# Mutations in a minibinder against an Erwiniaceae carrier domain-containing protein

The target was a carrier domain-containing protein from Erwiniaceae, or possibly one domain of it.

Target sequence: MPQQSRTYLQSAIISAVSKVKSLSITGIATESDLVYDLNMDSLELQEMVIMLEEDYGITIQDQDLVEVRTISQLIERWYQRRGMMLSSVE

Starting binder sequence: NLKILSVEELEELMKELSKKLDKKIKKFLKRLKKFVKEGKPLEEFRELFPEVEEEMQKSGISKEEQALIYKVFRQAILLVKKREKKKKQ

Computed backbone of the complex, before any changes:
């Protein structure tokens, strides 16, 4: 629970992108387009998703990956789905 | 959580996806299957997907279909990564 704060999620995604692209974390803005600004191809996007799940315990849905372009948008979708998922477990 | 599909399970997923997709994407799935079965290294996969991205944009496939293609691609990546780890052991 505490490891799932917005700050943690943002740091995890930035770290994953940094490792996949071999970029400095200071070169990764949350508003940057993952594809057009950061030049991530589909292989790199999938490597990011794999790393987030394996190393950080964060699950990214494929639908969200297709629909969003920026780290900020991905964070917003993750929270929206987490809220929906918790509601459906009842 | 990261269940890695077998080659056979991946082939079943590709077969189901092929029933739903444009003929142009079927060619990509066939090439991807060949890459996985032939043991191609992960770096060669980088060159496949730009062609598929262009095809998806031009063909107007739905976001749902794109998500399924991403799922197939991720599973292929996981299989190739697993195979590469075995070779280094």
């Amino acid at each position: 629970m505490p490891q799932q704060s917005r700050t943690y999620l943002q740091s995890a995604i930035i770290s994953a992108v940094s490792k996949v692209k071999s970029l400095s974390i200071t070169g990764i803005a949350t508003e940057s387009d993952l594809v057009y600004d950061l030049n991530m191809d589909s292989l790199e996007l999938q490597e990011m998703v794999i790393m987030l799940e394996e190393d950080y315990g964060i699950t990214i849905q494929d639908q969200d990956l297709v629909e969003v372009r920026t780290i900020s948008q991905l964070i917003e979708r993750w929270y929206q789905r987490r809220g929906m998922m918790l509601s459906s477990v009842e | 959580n990261l269940k890695i599909l077998s080659v056979e399970e991946l082939e079943e997923l590709m077969k189901e996806l092929s029933k739903k997709l444009d003929k142009k994407i079927k060619k990509f799935l066939k090439r991807l299957k060949k890459f996985v079965k032939e043991g191609k290294p992960l770096e060669e996969f980088r060159e496949l997907f730009p062609e598929v991205e262009e095809e998806m944009q031009k063909s107007g496939i739905s976001k749902e279909e794109q998500a399924l293609i991403y799922k197939v691609f991720r599973q292929a990546i996981l299989l190739v990564k697993k195979r590469e780890k075995k070779k280094k052991q």

Binding was never measured, and every structure and outcome described here is a computational prediction.

Variant 1. Leu42 in helix 3 of the binder was changed to Ile, and the predicted effect was neutral. Leucine had rested against target Leu43, whereas isoleucine only grazed it. Moving the side-chain branch closer to the backbone loosened this hydrophobic contact at no evident cost, suggesting that the design depended little on its exact fit. Leu42 was kept.

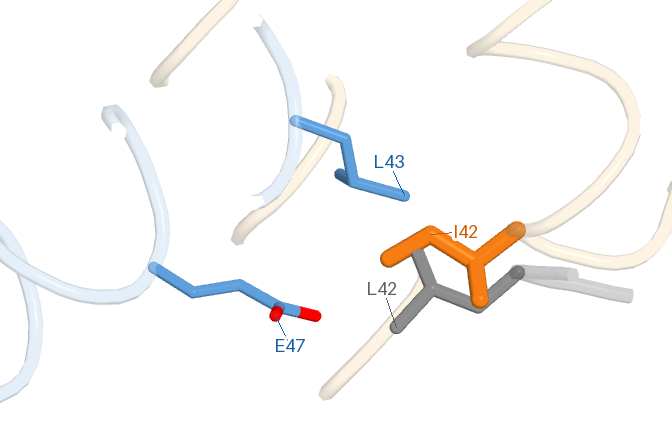
Binder Leu42 to Ile, with the old side chain in gray, the new one in orange and target Leu43 and Glu47 in blue. Throughout, dashed lines are the polar contacts of just the one model drawn; the discussion ignores those that don't recur across predictions.

Variant 2. Lys81 to Arg, in binder helix 4, scored about level with the starting design. The lysine had only brushed target Glu47, while the longer arginine formed a salt bridge with target Glu54. Either positive side chain appeared acceptable beside this acidic stretch, but the new bridge brought no predicted advantage, and the mutation was not adopted.

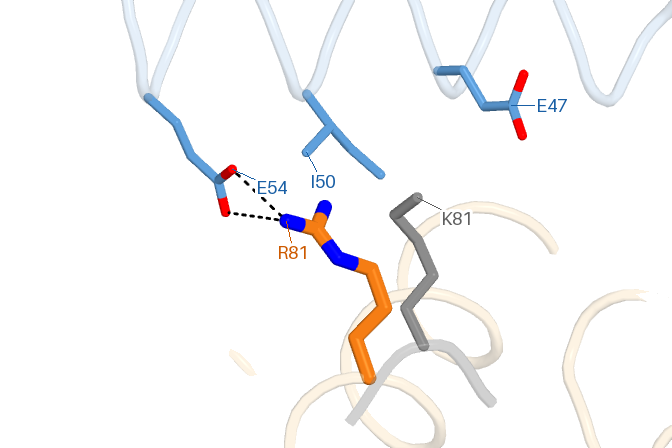
Binder Lys81 to Arg, beside target Glu47, Ile50 and Glu54.

Variant 3. Lys24 to Ile and Leu29 to Phe, both in binder helix 2, together gave neither a predicted gain nor a loss. Neither position made steady contact with the target before or after, which probably explained the indifference. A backbone hydrogen bond appeared elsewhere, between binder Asn1 and target Thr59, but the starting sequence remained the best design so far.

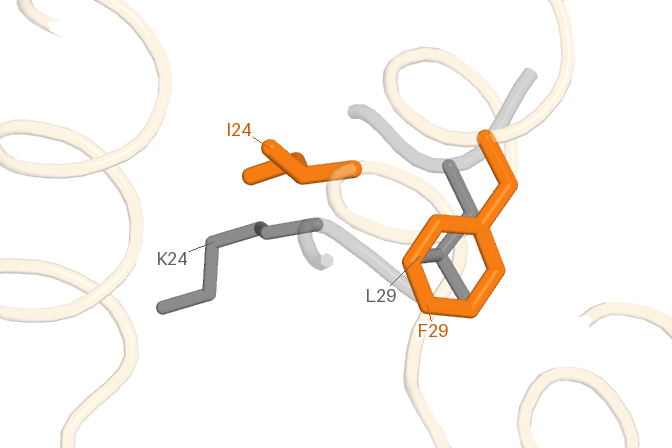
Binder Lys24 to Ile and Leu29 to Phe, with no target residue near enough to be drawn.

Variant 4. Combining Glu64 to Ile with Arg74 to Asn in binder helix 4 produced a large predicted loss. Glu64 had made only glancing contact with target Gln63. Arg74 had hydrogen-bonded to target Gln46, lain against Val49 and Ile50, and formed a salt bridge with Asp62. The variant could not be placed reliably on the target. Replacing arginine with a short, neutral amide was the likelier cause, although the paired mutations could not establish that.

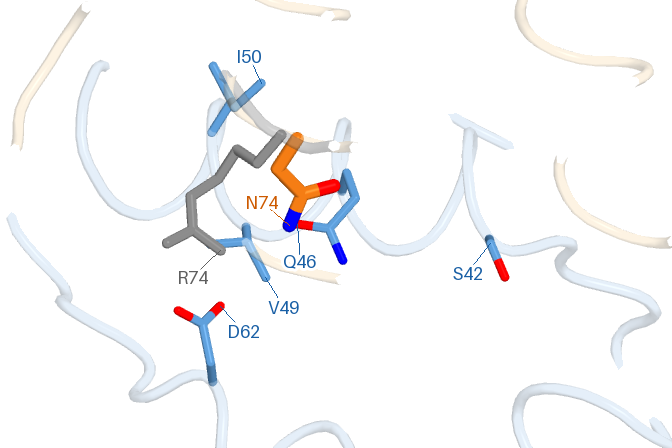
Binder Arg74 to Asn, with the variant overlaid on the earlier design's pose near target Gln46, Val49, Ile50 and Asp62.

Variant 5. For Lys63 to Arg in binder helix 4, the predicted effect was negative. Lysine had packed against target Val66, and with arginine the binding arrangement became uncertain. Since the charge was preserved, the broader guanidinium group may have fitted less well than the slender lysine, but no dependable contacts were available to confirm this.

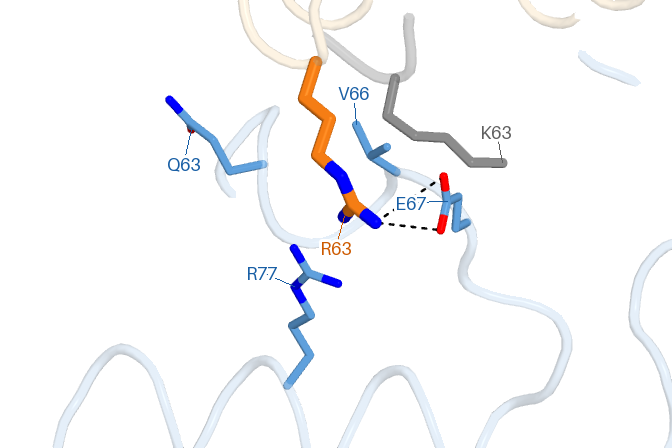
Binder Lys63 to Arg, shown with target Gln63, Val66, Glu67 and Arg77.

Variant 6. Shortening Glu64 to Asp in binder helix 4 left the prediction essentially unchanged. Both acids just skimmed target Gln63, as expected of a position at the rim of the interface. Binder Phe73 lost its contact with target Ser42 without an apparent penalty. Glu64 stayed.

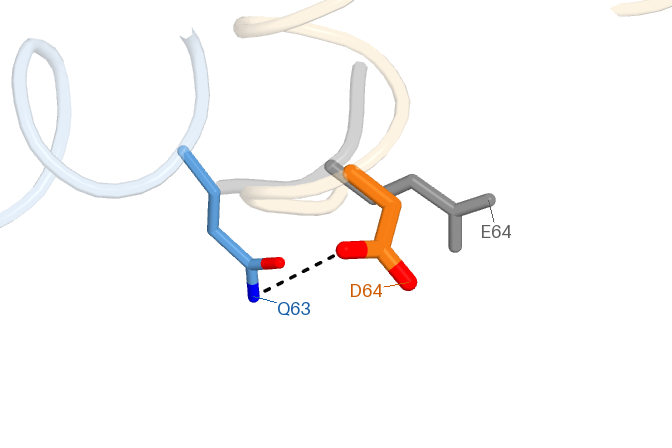
Binder Glu64 to Asp, next to target Gln63.

Variant 7. Leu2 to Tyr, in the binder's N-terminal loop, scored on a par with the best design so far. Leucine had lain across target Ile50, Glu53 and Glu54, and of these the tyrosine retained only Glu53. The loop thus seemed to tolerate a different side chain and a narrower footprint, though nothing favored replacing the leucine.

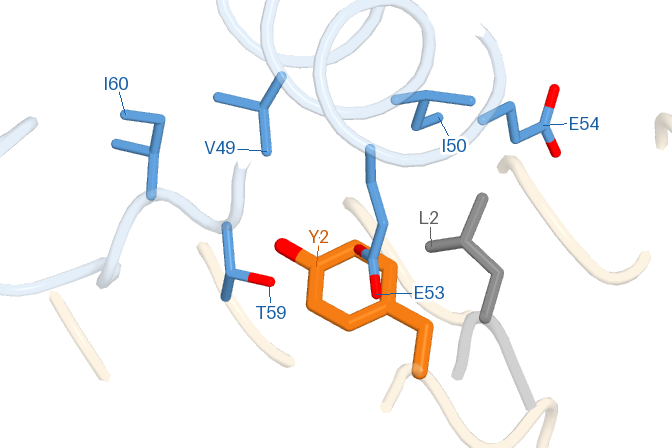
Binder Leu2 to Tyr, with nearby target residues including Ile50, Glu53 and Glu54.

Variant 8. Changing Tyr70 to Trp in binder helix 4 led to a predicted loss. The tyrosine had sat on a hydrophobic patch formed by target Leu65 and Val66, whereas the tryptophan variant had no well-defined position on the target. Aromatic character alone was apparently insufficient, and the wider indole may have been a poor match for the available space.

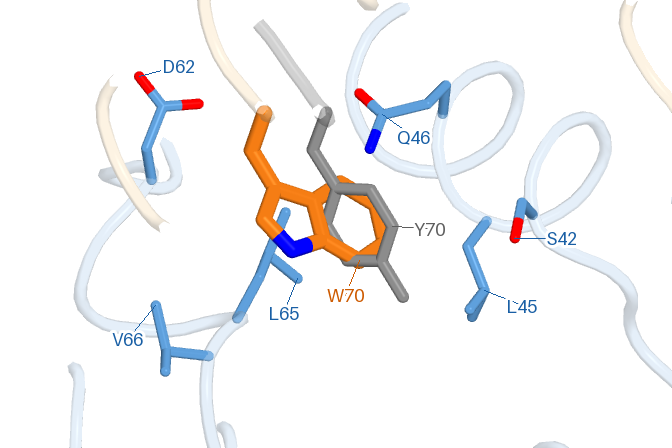
Binder Tyr70 to Trp, among target residues including Gln46, Asp62, Leu65 and Val66.

Variant 9. With Arg74 to Ile in helix 4, the binder scored below the best design so far. Its placement became unreliable, so the new contacts could not be read. Isoleucine could in principle suit target Val49 and Ile50, but it could supply neither the hydrogen bond to target Gln46 nor the salt bridge to Asp62. This suggested that the site needed arginine's reach and polar tip as well as its hydrocarbon stem.

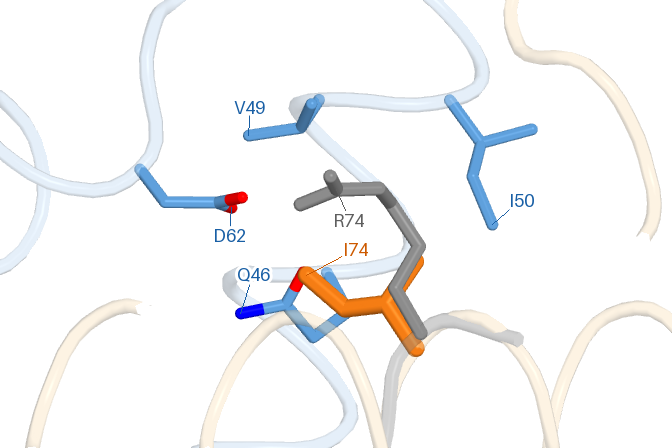
Binder Arg74 to Ile, with the variant superimposed on the earlier design's pose beside target Gln46, Val49, Ile50 and Asp62.

Variant 10. Asn1 to Ser and Pro41 to Thr, both in binder loops, together brought a predicted gain. Asn1 had lightly touched target Glu53 and Thr59, and serine kept only the faint contact with Glu53. Position 41 had no lasting target contact in either form. The contacts did not explain the gain, and neither mutation could be credited alone. Both were carried forward in the new best design so far.

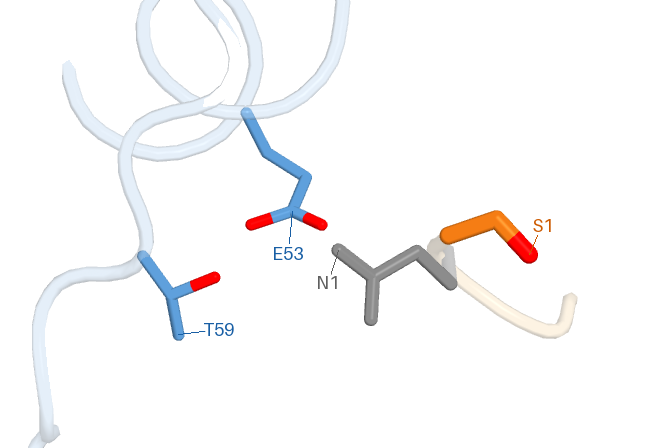
Binder Asn1 to Ser, near target Glu53 and Thr59.

Variant 11. Tyr70 to Asp was paired with Arg74 to Gln in binder helix 4, and the predicted effect was strongly negative. Tyr70 had covered target Gln46, Leu65 and Val66, while Arg74 had engaged target Gln46, Val49, Ile50 and Asp62. No trustworthy complex emerged for the variant. The pair removed an aromatic surface and a positive charge while adding an acid opposite an acidic face, and any of these changes could have contributed.

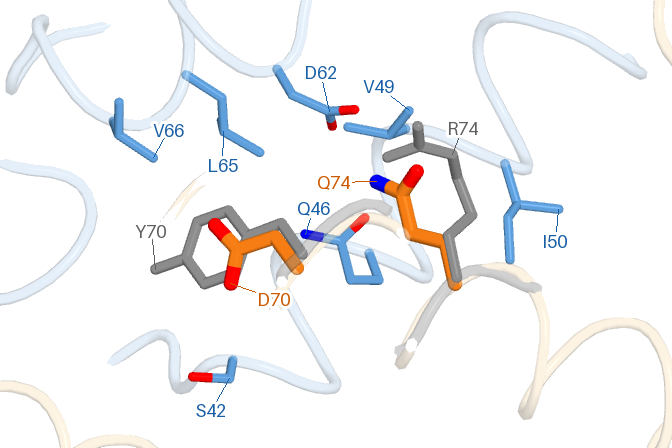
Binder Tyr70 to Asp and Arg74 to Gln, overlaid on the earlier design's pose with target Gln46, Val49, Ile50, Asp62, Leu65 and Val66.

Variant 12. Lys81 to Glu reversed a charge in binder helix 4 and gave a predicted loss. In the best design so far, this lysine had no steady partner on the target, but the glutamate lay close to target Glu47. Repulsion between the acids was the probable cause, implying that a position could matter electrostatically without making a stable contact.

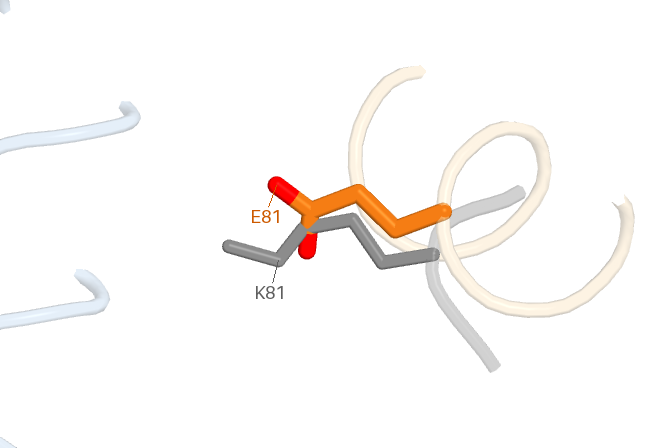
Binder Lys81 to Glu, with no target residue within drawing range.

Variant 13. Trimming Arg74 to Ala in helix 4 put the binder far below the best design so far. A methyl group could not reproduce arginine's polar bonds to target Gln46 and Asp62 or its reach across Val49 and Ile50, and the binder no longer docked convincingly. As a single mutation, this supported the inference that losing Arg74 had contributed to the large predicted losses of variants 4 and 11.

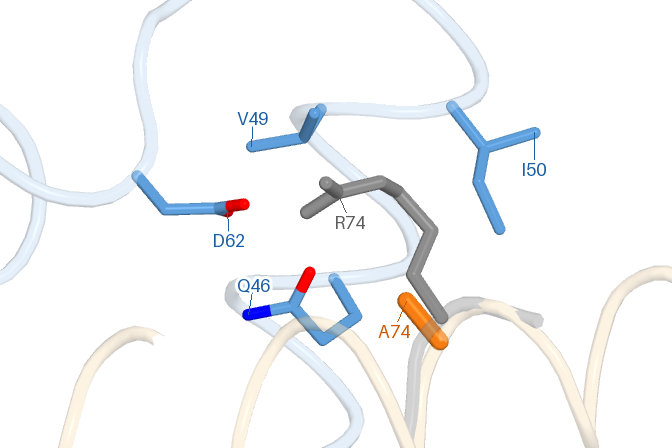
Binder Arg74 to Ala, with the variant placed on the earlier design's pose against target Gln46, Val49, Ile50 and Asp62.

Variant 14. Phe73 to Tyr, in binder helix 4, had a negative predicted effect. The ring's contact shifted from target Ser42 to Gln46. Binder Arg46 switched a salt bridge from target Glu47 to Asp41, and binder Phe49 and Gln66 came away from target Leu43 and Val66, respectively. Binder Leu2 gained a backbone hydrogen bond to target Glu54, and binder Leu42 met target Leu43, but these did not compensate. The added hydroxyl may have been hard to accommodate without disturbing its neighbors.

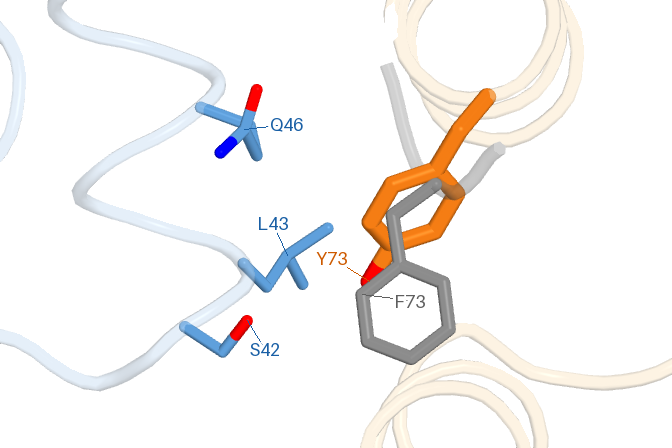
Binder Phe73 to Tyr, facing target Ser42, Leu43 and Gln46.

Variant 15. The variant carrying Gln66 to Arg in binder helix 4 scored below the best design so far. Both side chains leaned on target Val66, so the contacts offered no explanation. Extra positive charge was evidently not a general route to better predicted binding, despite the acidic target surface.

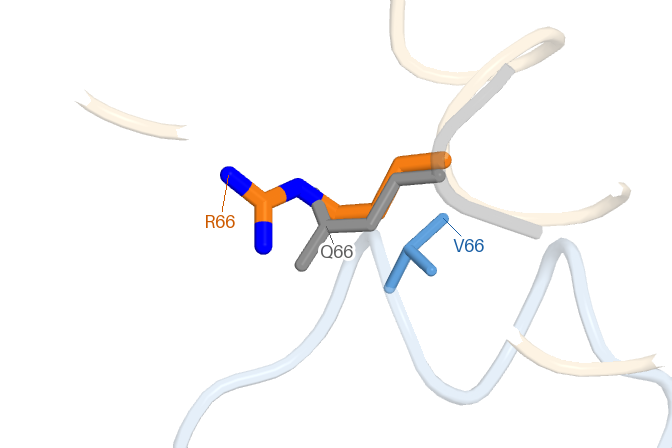
Binder Gln66 to Arg, alongside target Val66.

Variant 16. Lys63 to Ser in binder helix 4 resulted in a predicted loss. Serine gave up the lysine's packing against target Val66 and scarcely reached target Gln63. Binder Gln66 and Tyr70 also lost contact with target Val66 and Leu65, respectively. Elsewhere, binder Arg46 traded its salt bridge with target Glu47 for one with Asp41, and binder Lys81 paired with Glu47. Taken with variant 5, this suggested that lysine's particular length and shape suited this end of the interface.

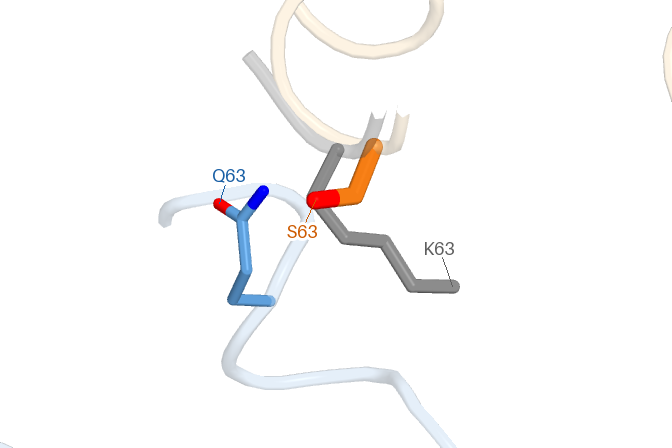
Binder Lys63 to Ser, with the old binder overlaid on the new pose near target Gln63.

Variant 17. When Phe49 in binder helix 3 was changed to Met, the predicted effect was positive. Methionine preserved the ring's contacts with target Ser42 and Leu43 and also reached Gln46. Binder Leu42 settled against target Leu43, and binder Arg46 packed against and formed a salt bridge with target Asp41, releasing Glu47. Binder Gln66 and Ala67 drew away from target Val66 and Asp62, respectively. A flexible hydrophobic chain may have followed this surface better than a rigid ring. Met49 was carried forward.

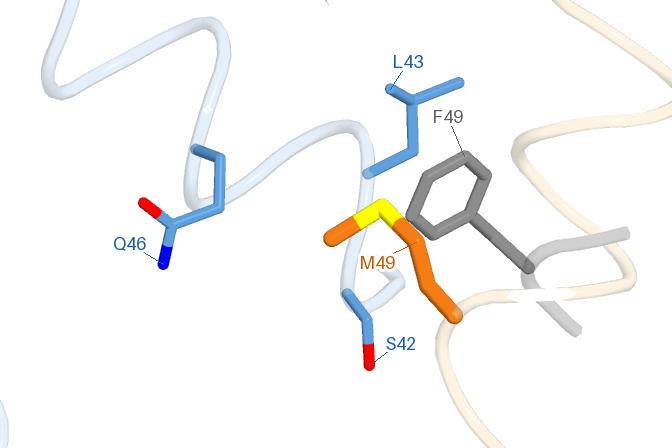
Binder Phe49 to Met, opposite target Ser42, Leu43 and Gln46.

Variant 18. Lys81 to Glu in helix 4 was tried again, now in the Met49 binder, and the predicted loss was large. Here lysine had formed a salt bridge with target Glu47, so the mutation replaced an attraction with a likely repulsion, which could explain the heavier penalty than in variant 12. Binder Leu42 and Met49 lost contact with target Leu43 and Gln46, respectively. New packing of binder Lys63 and Tyr70 against target Val66, and of binder Ala67 against target Asp62, did not offset this.

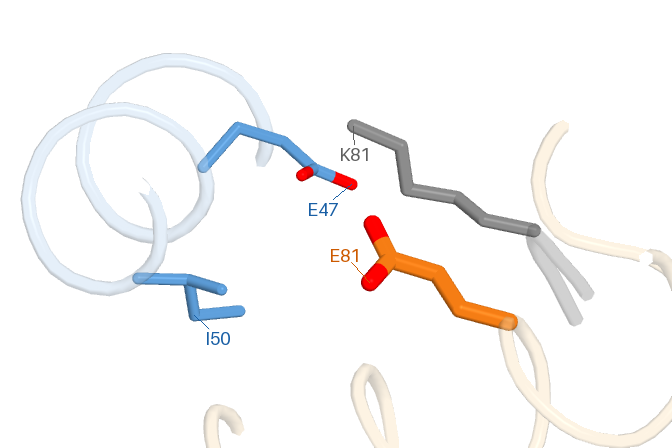
Binder Lys81 to Glu, shown with target Glu47 and Ile50.

Variant 19. Pro50 to Asn, in binder helix 3, scored above the best design so far. Proline had made no consistent target contact, whereas asparagine lay against target Asp41 and hydrogen-bonded to it. Binder Ser1 gained a backbone hydrogen bond to target Glu53, and binder Lys63 and Gln66 closed onto target Val66. Binder Met49 lost target Ser42 and Gln46, and binder Tyr70 also left Gln46. An amide donor plausibly suited the aspartate, and removing proline may also have eased the helix. Asn50 was kept.

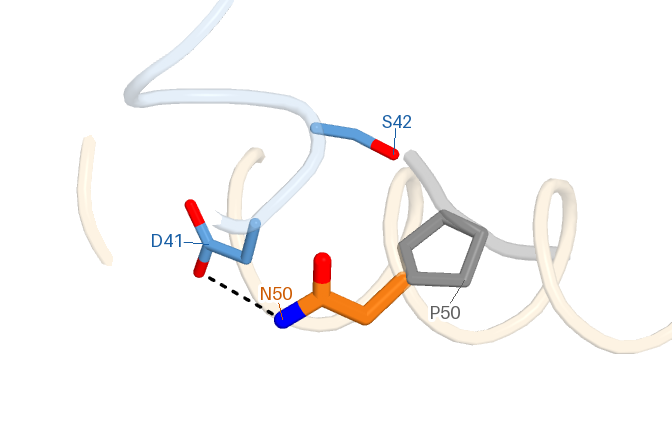
Binder Pro50 to Asn, beside target Asp41 and Ser42.

The best design overall was variant 19, which combined Asn1 to Ser, Pro41 to Thr, Phe49 to Met and Pro50 to Asn. It scored far above the starting design, and its interface was predicted with confidence.

Final binder sequence: SLKILSVEELEELMKELSKKLDKKIKKFLKRLKKFVKEGKTLEEFRELMNEVEEEMQKSGISKEEQALIYKVFRQAILLVKKREKKKKQ

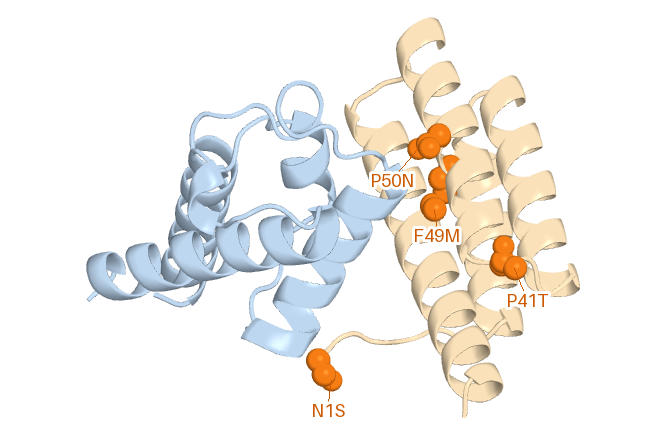
The whole final complex, with the target in pale blue, the binder in pale orange and the side chains that differ from the start as orange spheres.

The predictions favored a binder that retained its helix 4 contacts. Binder Arg74 was the clearest requirement, combining polar bonds to target Gln46 and Asp62 with packing against Val49 and Ile50. Around it, the preferred binder residues were Tyr70 on target Leu65 and Val66, Phe73 by target Ser42 and Gln46, and Lys63 and Gln66 against target Val66. Binder position 81 suited a positive side chain near target Glu47 and Glu54.

In binder helix 3, the predictions favored a flexible hydrophobic Met49 against target Leu43 and a hydrogen-bonding Asn50 beside target Asp41. Binder Arg46 formed salt bridges with target Asp41 and Glu44, and binder Ile77 and Leu78 covered target Ile50, but these were never mutated, so their importance remained untested. Binder positions 2, 24, 29 and 42 tolerated the mutations tried, as did position 64 with aspartate.

The changes to avoid in the binder, according to the predictions, were replacing Arg74, placing an acid at position 81, enlarging the rings at 70 or 73, substituting arginine at 63 or 66, and shortening Lys63 to Ser.